How does a protein grip a helical surface where greasy and charged side chains sit side by side? It has to cover the nonpolar parts without cutting the charged ones off from water and leaving them unpartnered. That is the problem posed by this LexA DNA-binding domain protein from Paenibacillus, and the binder here is a nanobody. All structures and outcomes below are computed, so real binding may differ.

Target: MDNKTLTRRQYEVLEFIKAFISKYGYSPTVREISEHMGYSSASTAFSIVEALVKKGCVRKNRGPRTIHVV

Starting nanobody: QVQLVESGGGLVQTGGSLRLSCAASGRTSSIRAMGWFRQAPGKEREFVSSISFRLDVTFYANSVKGRFTISRDNAKNTVYLQMNSLKAEDTAVYYCAAKTRRGGFYGFSDDYDYWGQGTQVTVSS

Backbone model:
Amino acid sequence: MDNKTLTRRQYEVLEFIKAFISKYGYSPTVREISEHMGYSSASTAFSIVEALVKKGCVRKNRGPRTIHVV
Amino acid sequence: QVQLVESGGGLVQTGGSLRLSCAASGRTSSIRAMGWFRQAPGKEREFVSSISFRLDVTFYANSVKGRFTISRDNAKNTVYLQMNSLKAEDTAVYYCAAKTRRGGFYGFSDDYDYWGQGTQVTVSS
């Protein structure tokens, strides 16, 4: 995982995903990420998660609660 | 407007423990997160720990993970920082901060819009 290439938003979302999984034992939904980060649209959170997938920081499948930290 | 008051700082020996408290008053229903930052002489203010109020999700700087625990008392609008296994490098002024604005993130000081005056923590050998 290459933290040197993450934007501030990407870093913040990745840290939230880790903290959420540590607390609850399952991944957050894209909607939960959006609400936590204070975004007005779930599409913003979705785009950030897609960027994290592309950078190899997380994996995900279609559907809710499928995000896994690599 | 939100006012924050820290307490619980003091002098403690290496390996000891302290518990910091931060009481929020005023328009506390607008608070989205609260956290702790610290500043040692000659250093920049650094993130220690935070807790989101909606999900009670906690965050920690790597240097304090496993030693510090943040918690909150919803009834009193108070957050606590339990500091165990204290080291000399933990010596600093500890600041409580609150975030009411949307956006940003809990680990960056510019996302927090209200700050306490600080409480000194000194760890001696």
């Amino acid at each position: 995982m290459d933290n040197k290439t993450l934007t501030r938003r990407q870093y913040e979302v990745l840290e939230f995903i880790k903290a959420f999984i540590s607390k609850y034992g399952y991944s957050p939904t894209v909607r939960e990420i959006s609400e936590h980060m204070g975004y007005s649209s779930a599409s913003t959170a979705f785009s950030i998660v897609e960027a994290l997938v592309k950078k190899g920081c997380v994996r995900k499948n279609r559907g809710p609660r499928t995000i896994h930290v690599v | 407007q939100v006012q924050l008051v820290e307490s619980g700082g003091g002098l403690v020996q290496t390996g000891g423990s302290l518990r910091l408290s931060c009481a929020a008053s005023g328009r506390t229903s607008s608070i989205r997160a609260m956290g702790w930052f610290r500043q040692a002489p000659g250093k920049e203010r650094e993130f220690v720990s935070s807790i989101s109020f909606r999900l009670d999700v906690t965050f920690y700087a790597n240097s304090v993970k496993g030693r510090f625990t943040i918690s909150r008392d919803n009834a009193k609008n108070t957050v606590y920082l339990q500091m165990n296994s204290l080291k000399a490098e933990d010596t600093a002024v500890y600041y409580c901060a609150a975030k009411t604005r949307r956006g940003g993130f809990y680990g960056f000081s510019d996302d927090y819009d209200y700050w306490g005056q600080g409480t000194q923590v000194t760890v001696s050998s």

Residues are numbered sequentially along each chain, without an antibody numbering scheme. Each variant mutates the incumbent, the best nanobody so far, and is compared with it.

What does F59Y/R102S do? The prediction is about level, so the incumbent stays. In CDR2, Y59 keeps the ring against target F16 and A19, reaches E15 and hydrogen-bonds to H36. In CDR3, S102 rests on target G38 without arginine's backbone hydrogen bond. The gains and losses may cancel.

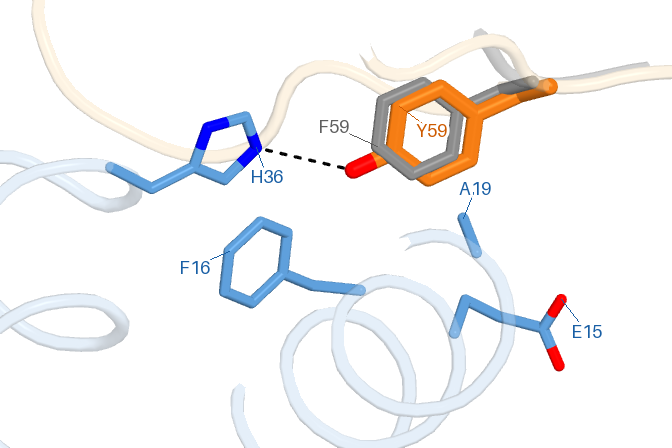
F59Y beside target E15, F16, A19 and H36, with the old side chain gray, the new one orange and target residues blue. In every panel, a dashed line is a polar contact in that particular model; some don't hold up in repeat predictions, and the text doesn't count them.

How does R102P/F108A fare? It comes out behind in the prediction. The model cannot place this variant with confidence, so its contacts are unknown. It removes both the arginine bonded to target G38 and the ring covering R8, Y11 and E12, and either could matter.

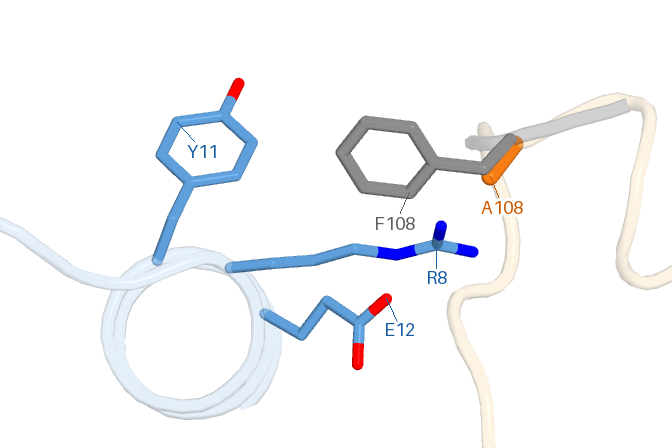
F108A, laid onto the earlier design's pose, near target R8, Y11 and E12.

What about L55F alone? It is predicted to stabilize the complex greatly and becomes the incumbent. Leucine at this CDR2 position touches target F16 and F20, with a backbone hydrogen bond to Y24. Phenylalanine keeps all that and reaches target E32, E35 and H36, probably filling the space between two helices. Binder R32, in CDR1, also gains a hydrogen bond to the backbone of target E35.

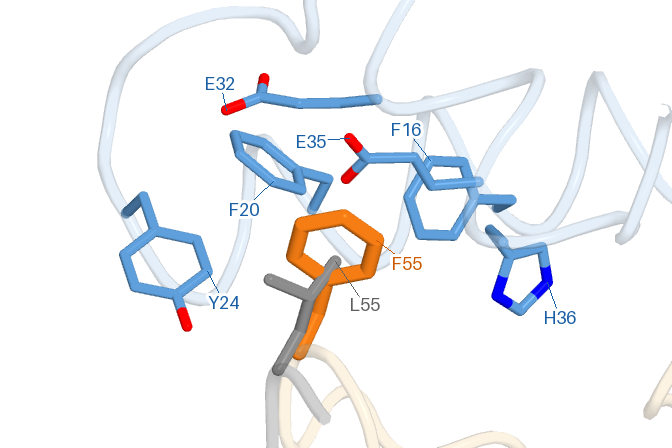
L55F among target F16, F20, Y24, E32, E35 and H36.

What happens with R102Y/F105H? This pair falls behind in the prediction. Y102 lies against target M37 and G38 but gives up the backbone hydrogen bond, while position 105 moves from target H36 to E12. New bonds to H36 form elsewhere, apparently too little to offset contacts lost by binder R32, F59 and F108.

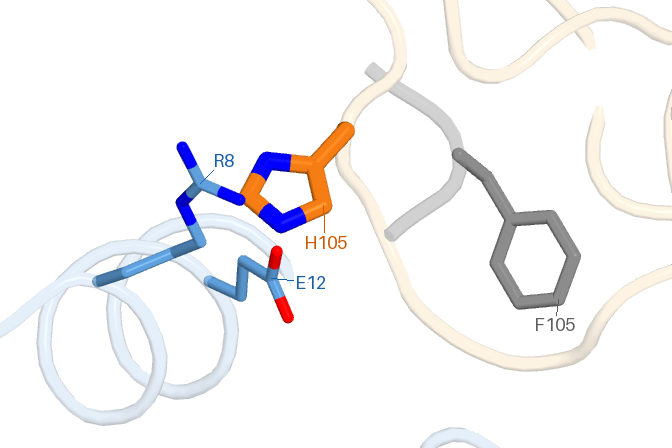
F105H near target R8 and E12, with the old binder laid onto the new pose.

And V57M/Y106N? The model predicts strong destabilization. M57 covers the same target F16, A19 and F20 as valine, while N106 only grazes the helix where tyrosine lay against Y11 and E15. Binder F55 and F59 lose contacts too, suggesting that the disturbance spreads across the interface.

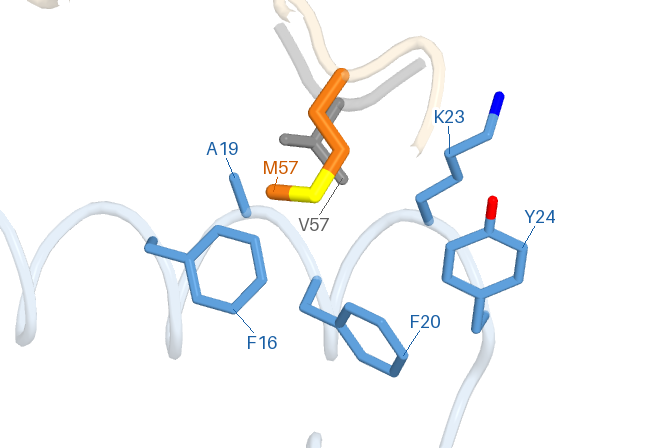
V57M near target F16, A19, F20, K23 and Y24.

Where does S52A/F59Y land? The predicted result is roughly a tie. Alanine at CDR2 position 52 cannot make serine's hydrogen bond to target H36, but Y59 supplies one, perhaps compensating. CDR3 gains some contacts, while binder R32 and F55 let go of target E35.

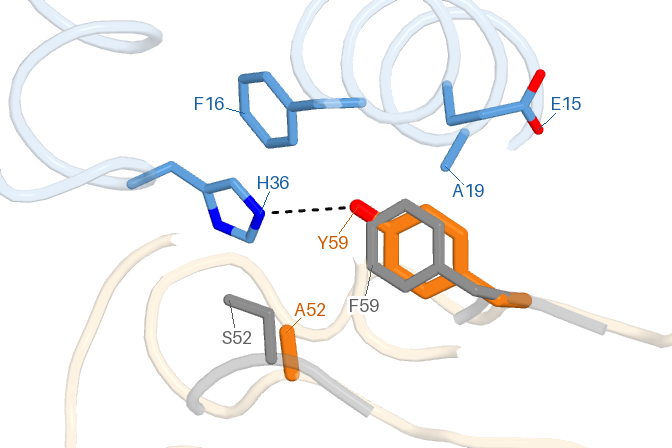
S52A and F59Y with target E15, F16, A19 and H36.

What comes of R54Y/G104E/F105M/Y106D? It comes out far behind in the prediction. Y54 replaces a salt bridge to target E35 with simple packing, and E104 just brushes S40. Neither M105 nor D106 holds the target as the old rings did, and the whole pose shifts, so no single mutation can be blamed.

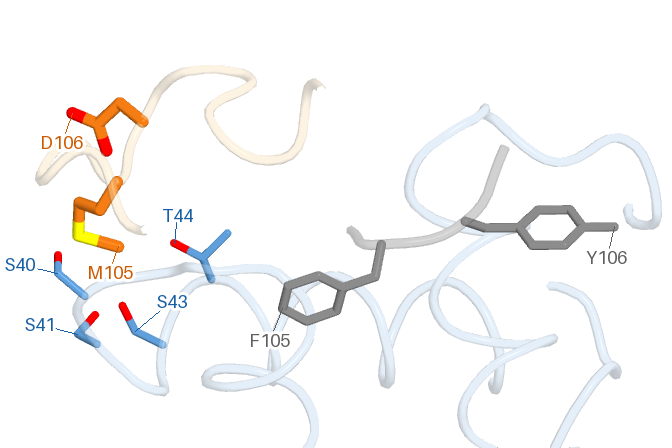
F105M and Y106D with target S40, S41, S43 and T44, the old binder laid onto the new pose.

How about S52D/F105G/Y106G/F108W? This set comes out ahead in the prediction and is carried forward. D52 keeps the hydrogen bond to target H36 and adds packing. The glycines surrender the old rings' contacts, but W108 spans target R8, Y11 and E12, where F108 reached only R8 and E12. A broader ring on a more flexible loop may sit better, though the credit belongs to the set.

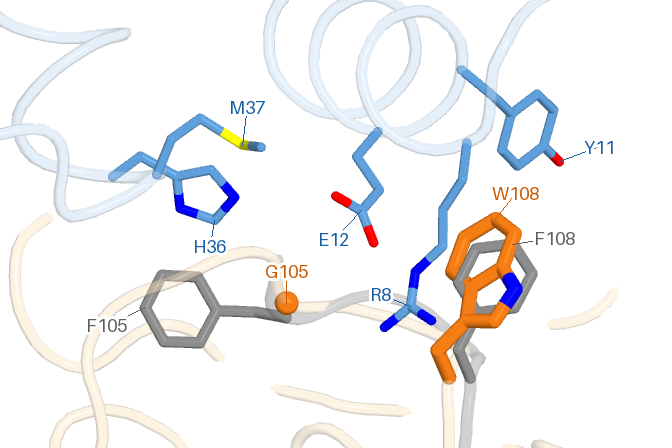
F108W and F105G near target R8, Y11, E12, H36 and M37.

What do the conservative swaps R54K/V57I/G104A/D110E do? Together they are predicted to destabilize the complex. K54 touches target E35 without arginine's salt bridge, and I57 loses F20. A104 picks up target M37, and E110 still pairs with R8. The losses suggest that shape matters even when charge and greasiness are preserved.

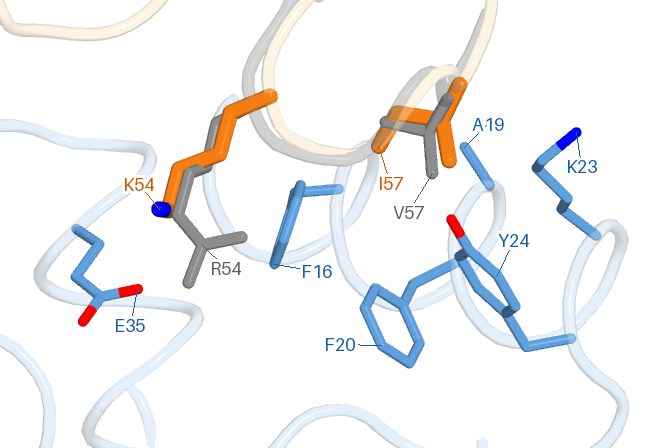
V57I and R54K near target F16, A19, F20, K23, Y24 and E35.

What is the effect of D56G/R102L/W108P/D111S? The variant trails in the prediction. Position 56 remains marginal beside target K23, but the other three lose their hold. Gone are the hydrogen bond to target G38, the ring over R8, Y11 and E12, and a salt bridge to R8, which probably outweighs removing a negative charge near E12.

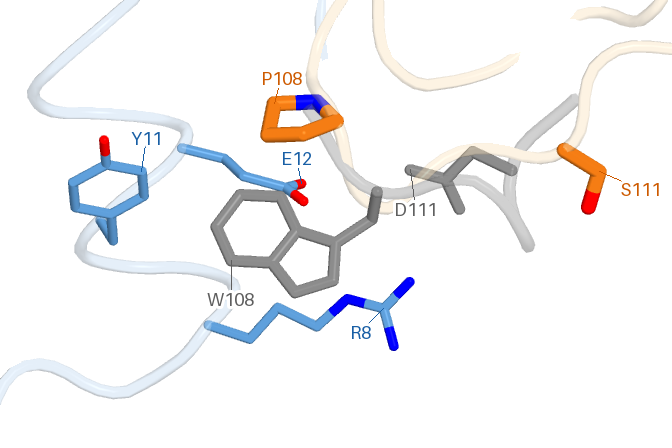
W108P and D111S beside target R8, Y11 and E12.

Does R102N change anything? Little, according to the prediction, and R102 stays. Asparagine reproduces both the packing on target G38 and the hydrogen bond to its backbone, so a positive charge seems unnecessary here.

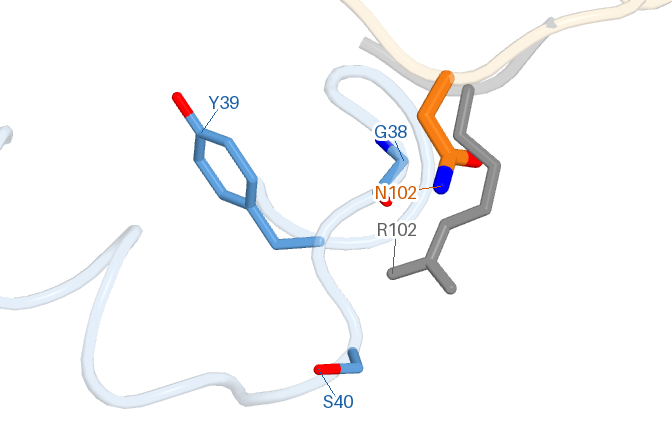
R102N next to target G38, Y39 and S40.

How does R32S/F59M/R102D/D110S compare? Predicted stability drops. Binder S32 loses arginine's bonds to the backbone of target E35 and H36. M59 retains only target E15 from the ring's broad footprint, D102 hardly reaches G38, and S110 reduces a salt bridge with R8 to a hydrogen bond. Any of these could contribute.

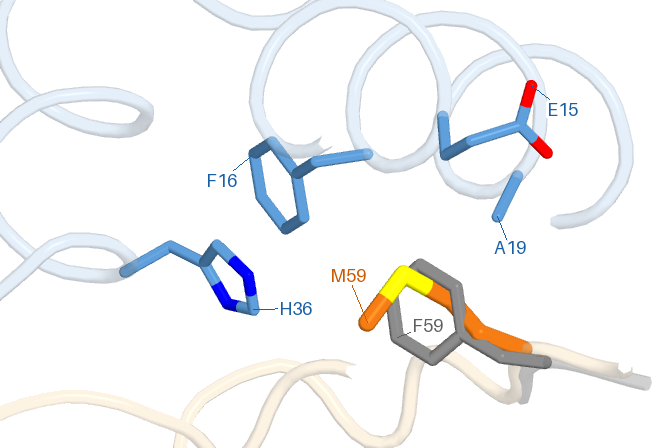
F59M with target E15, F16, A19 and H36.

What about T58L? The prediction hardly moves, and threonine is kept. Either side chain at this CDR2 position only skims target A19, so the extra hydrophobic bulk probably has nothing to cover.

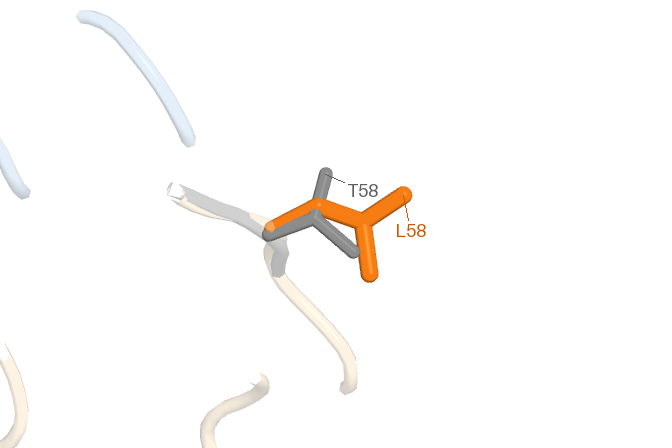
T58L, with no target residue close enough to draw.

And G104S? It finishes about even in the prediction and is not adopted. Where glycine made only glancing contact, serine hydrogen-bonds to target E12 and leans on M37. These added contacts bring no clear benefit.

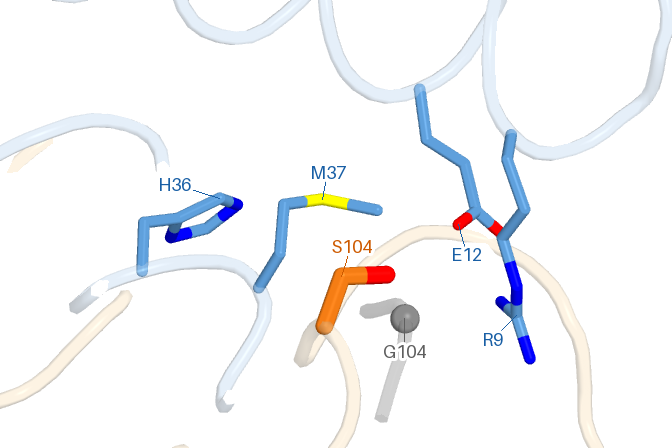
G104S near target R9, E12, H36 and M37.

What happens with F55Y/G104D? The pair is predicted to destabilize the complex sharply. Y55 hydrogen-bonds to target E35 but loses packing on E35 and H36, while D104 forms a salt bridge with R9. The binder's R32 and G103 lose their bonds to the target backbone, and D111 releases target R8. The new polar contacts may come at the expense of the existing fit.

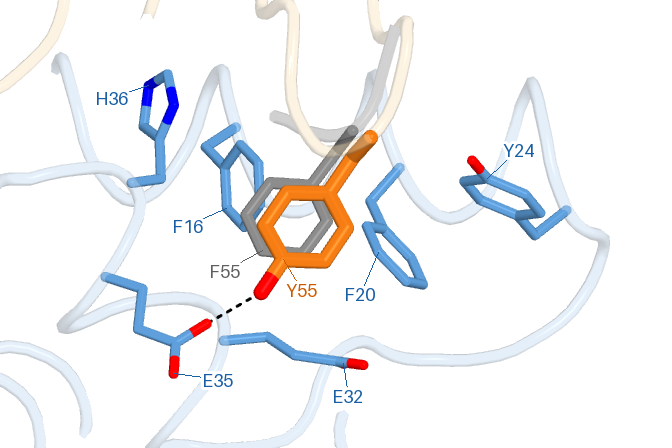
F55Y among target F16, F20, Y24, E32, E35 and H36.

How does G103R/G107I fare? It moves ahead in the prediction and becomes the incumbent. I107 lies across target Y11, E12 and E15, where glycine had no lasting contact. The backbone bond to target M37 passes from position 103 to G104, and binder R32 loses its bond to E35. Since R103 sits near the like-charged target R9, isoleucine is the likelier contributor, though neither is tested alone.

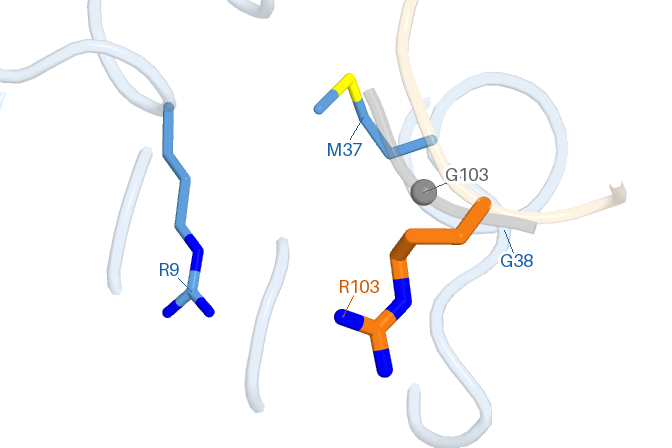
G103R beside target R9, M37 and G38.

What does G105K/I107R do? It lands far behind in the prediction. R107 trades packing for a hydrogen bond to target Y11 and a salt bridge with E15. K105 presses on target E12 and H36, replacing glycine's backbone bond to H36. The bond to target M37 and both salt bridges to R8 disappear, suggesting that the long side chains displace the loop.

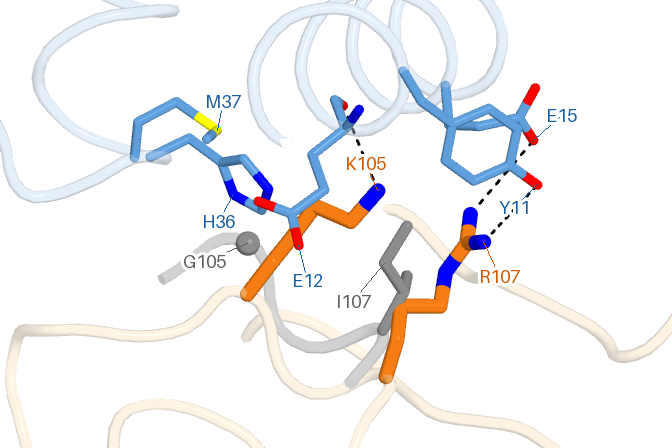
G105K and I107R near target Y11, E12, E15, H36 and M37.

The best design overall carries S52D/L55F/G103R/F105G/Y106G/G107I/F108W. It comes out far ahead of the start in the prediction, with a confidently modelled interface.

Final nanobody: QVQLVESGGGLVQTGGSLRLSCAASGRTSSIRAMGWFRQAPGKEREFVSSIDFRFDVTFYANSVKGRFTISRDNAKNTVYLQMNSLKAEDTAVYYCAAKTRRRGGGIWSDDYDYWGQGTQVTVSS

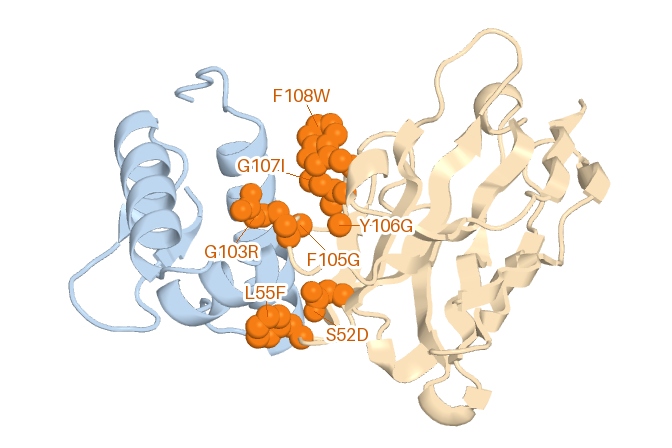
The final complex, with the target pale blue, the binder pale orange and side chains that differ from the start as orange spheres.

So what does this target want? Above all, the predictions favor phenylalanine at binder position 55, reaching from target F16 and F20 to E35 and H36. Around it they favor a compact valine at 57, an aromatic ring at 59, a hydrogen-bonding partner for target H36 such as D52, and R54 paired with target E35.

In CDR3, they favor hydrophobic I107 and aromatic W108 over the helix bearing target Y11 and E12, with the binder's acidic D110 and D111 holding target R8. Small residues at 104 and 105 appear to let the binder's backbone bond to target M37 and H36, while position 102 accepts arginine, asparagine or serine.

The predictions argue against stripping the rings from 59 or 108, giving up the salt bridges to target R8 and E35, or adding charge at 104, 105 or 107, although that evidence comes from combined mutations. On this surface, a new polar contact seems worth little if it disrupts the packing and bonds already in place.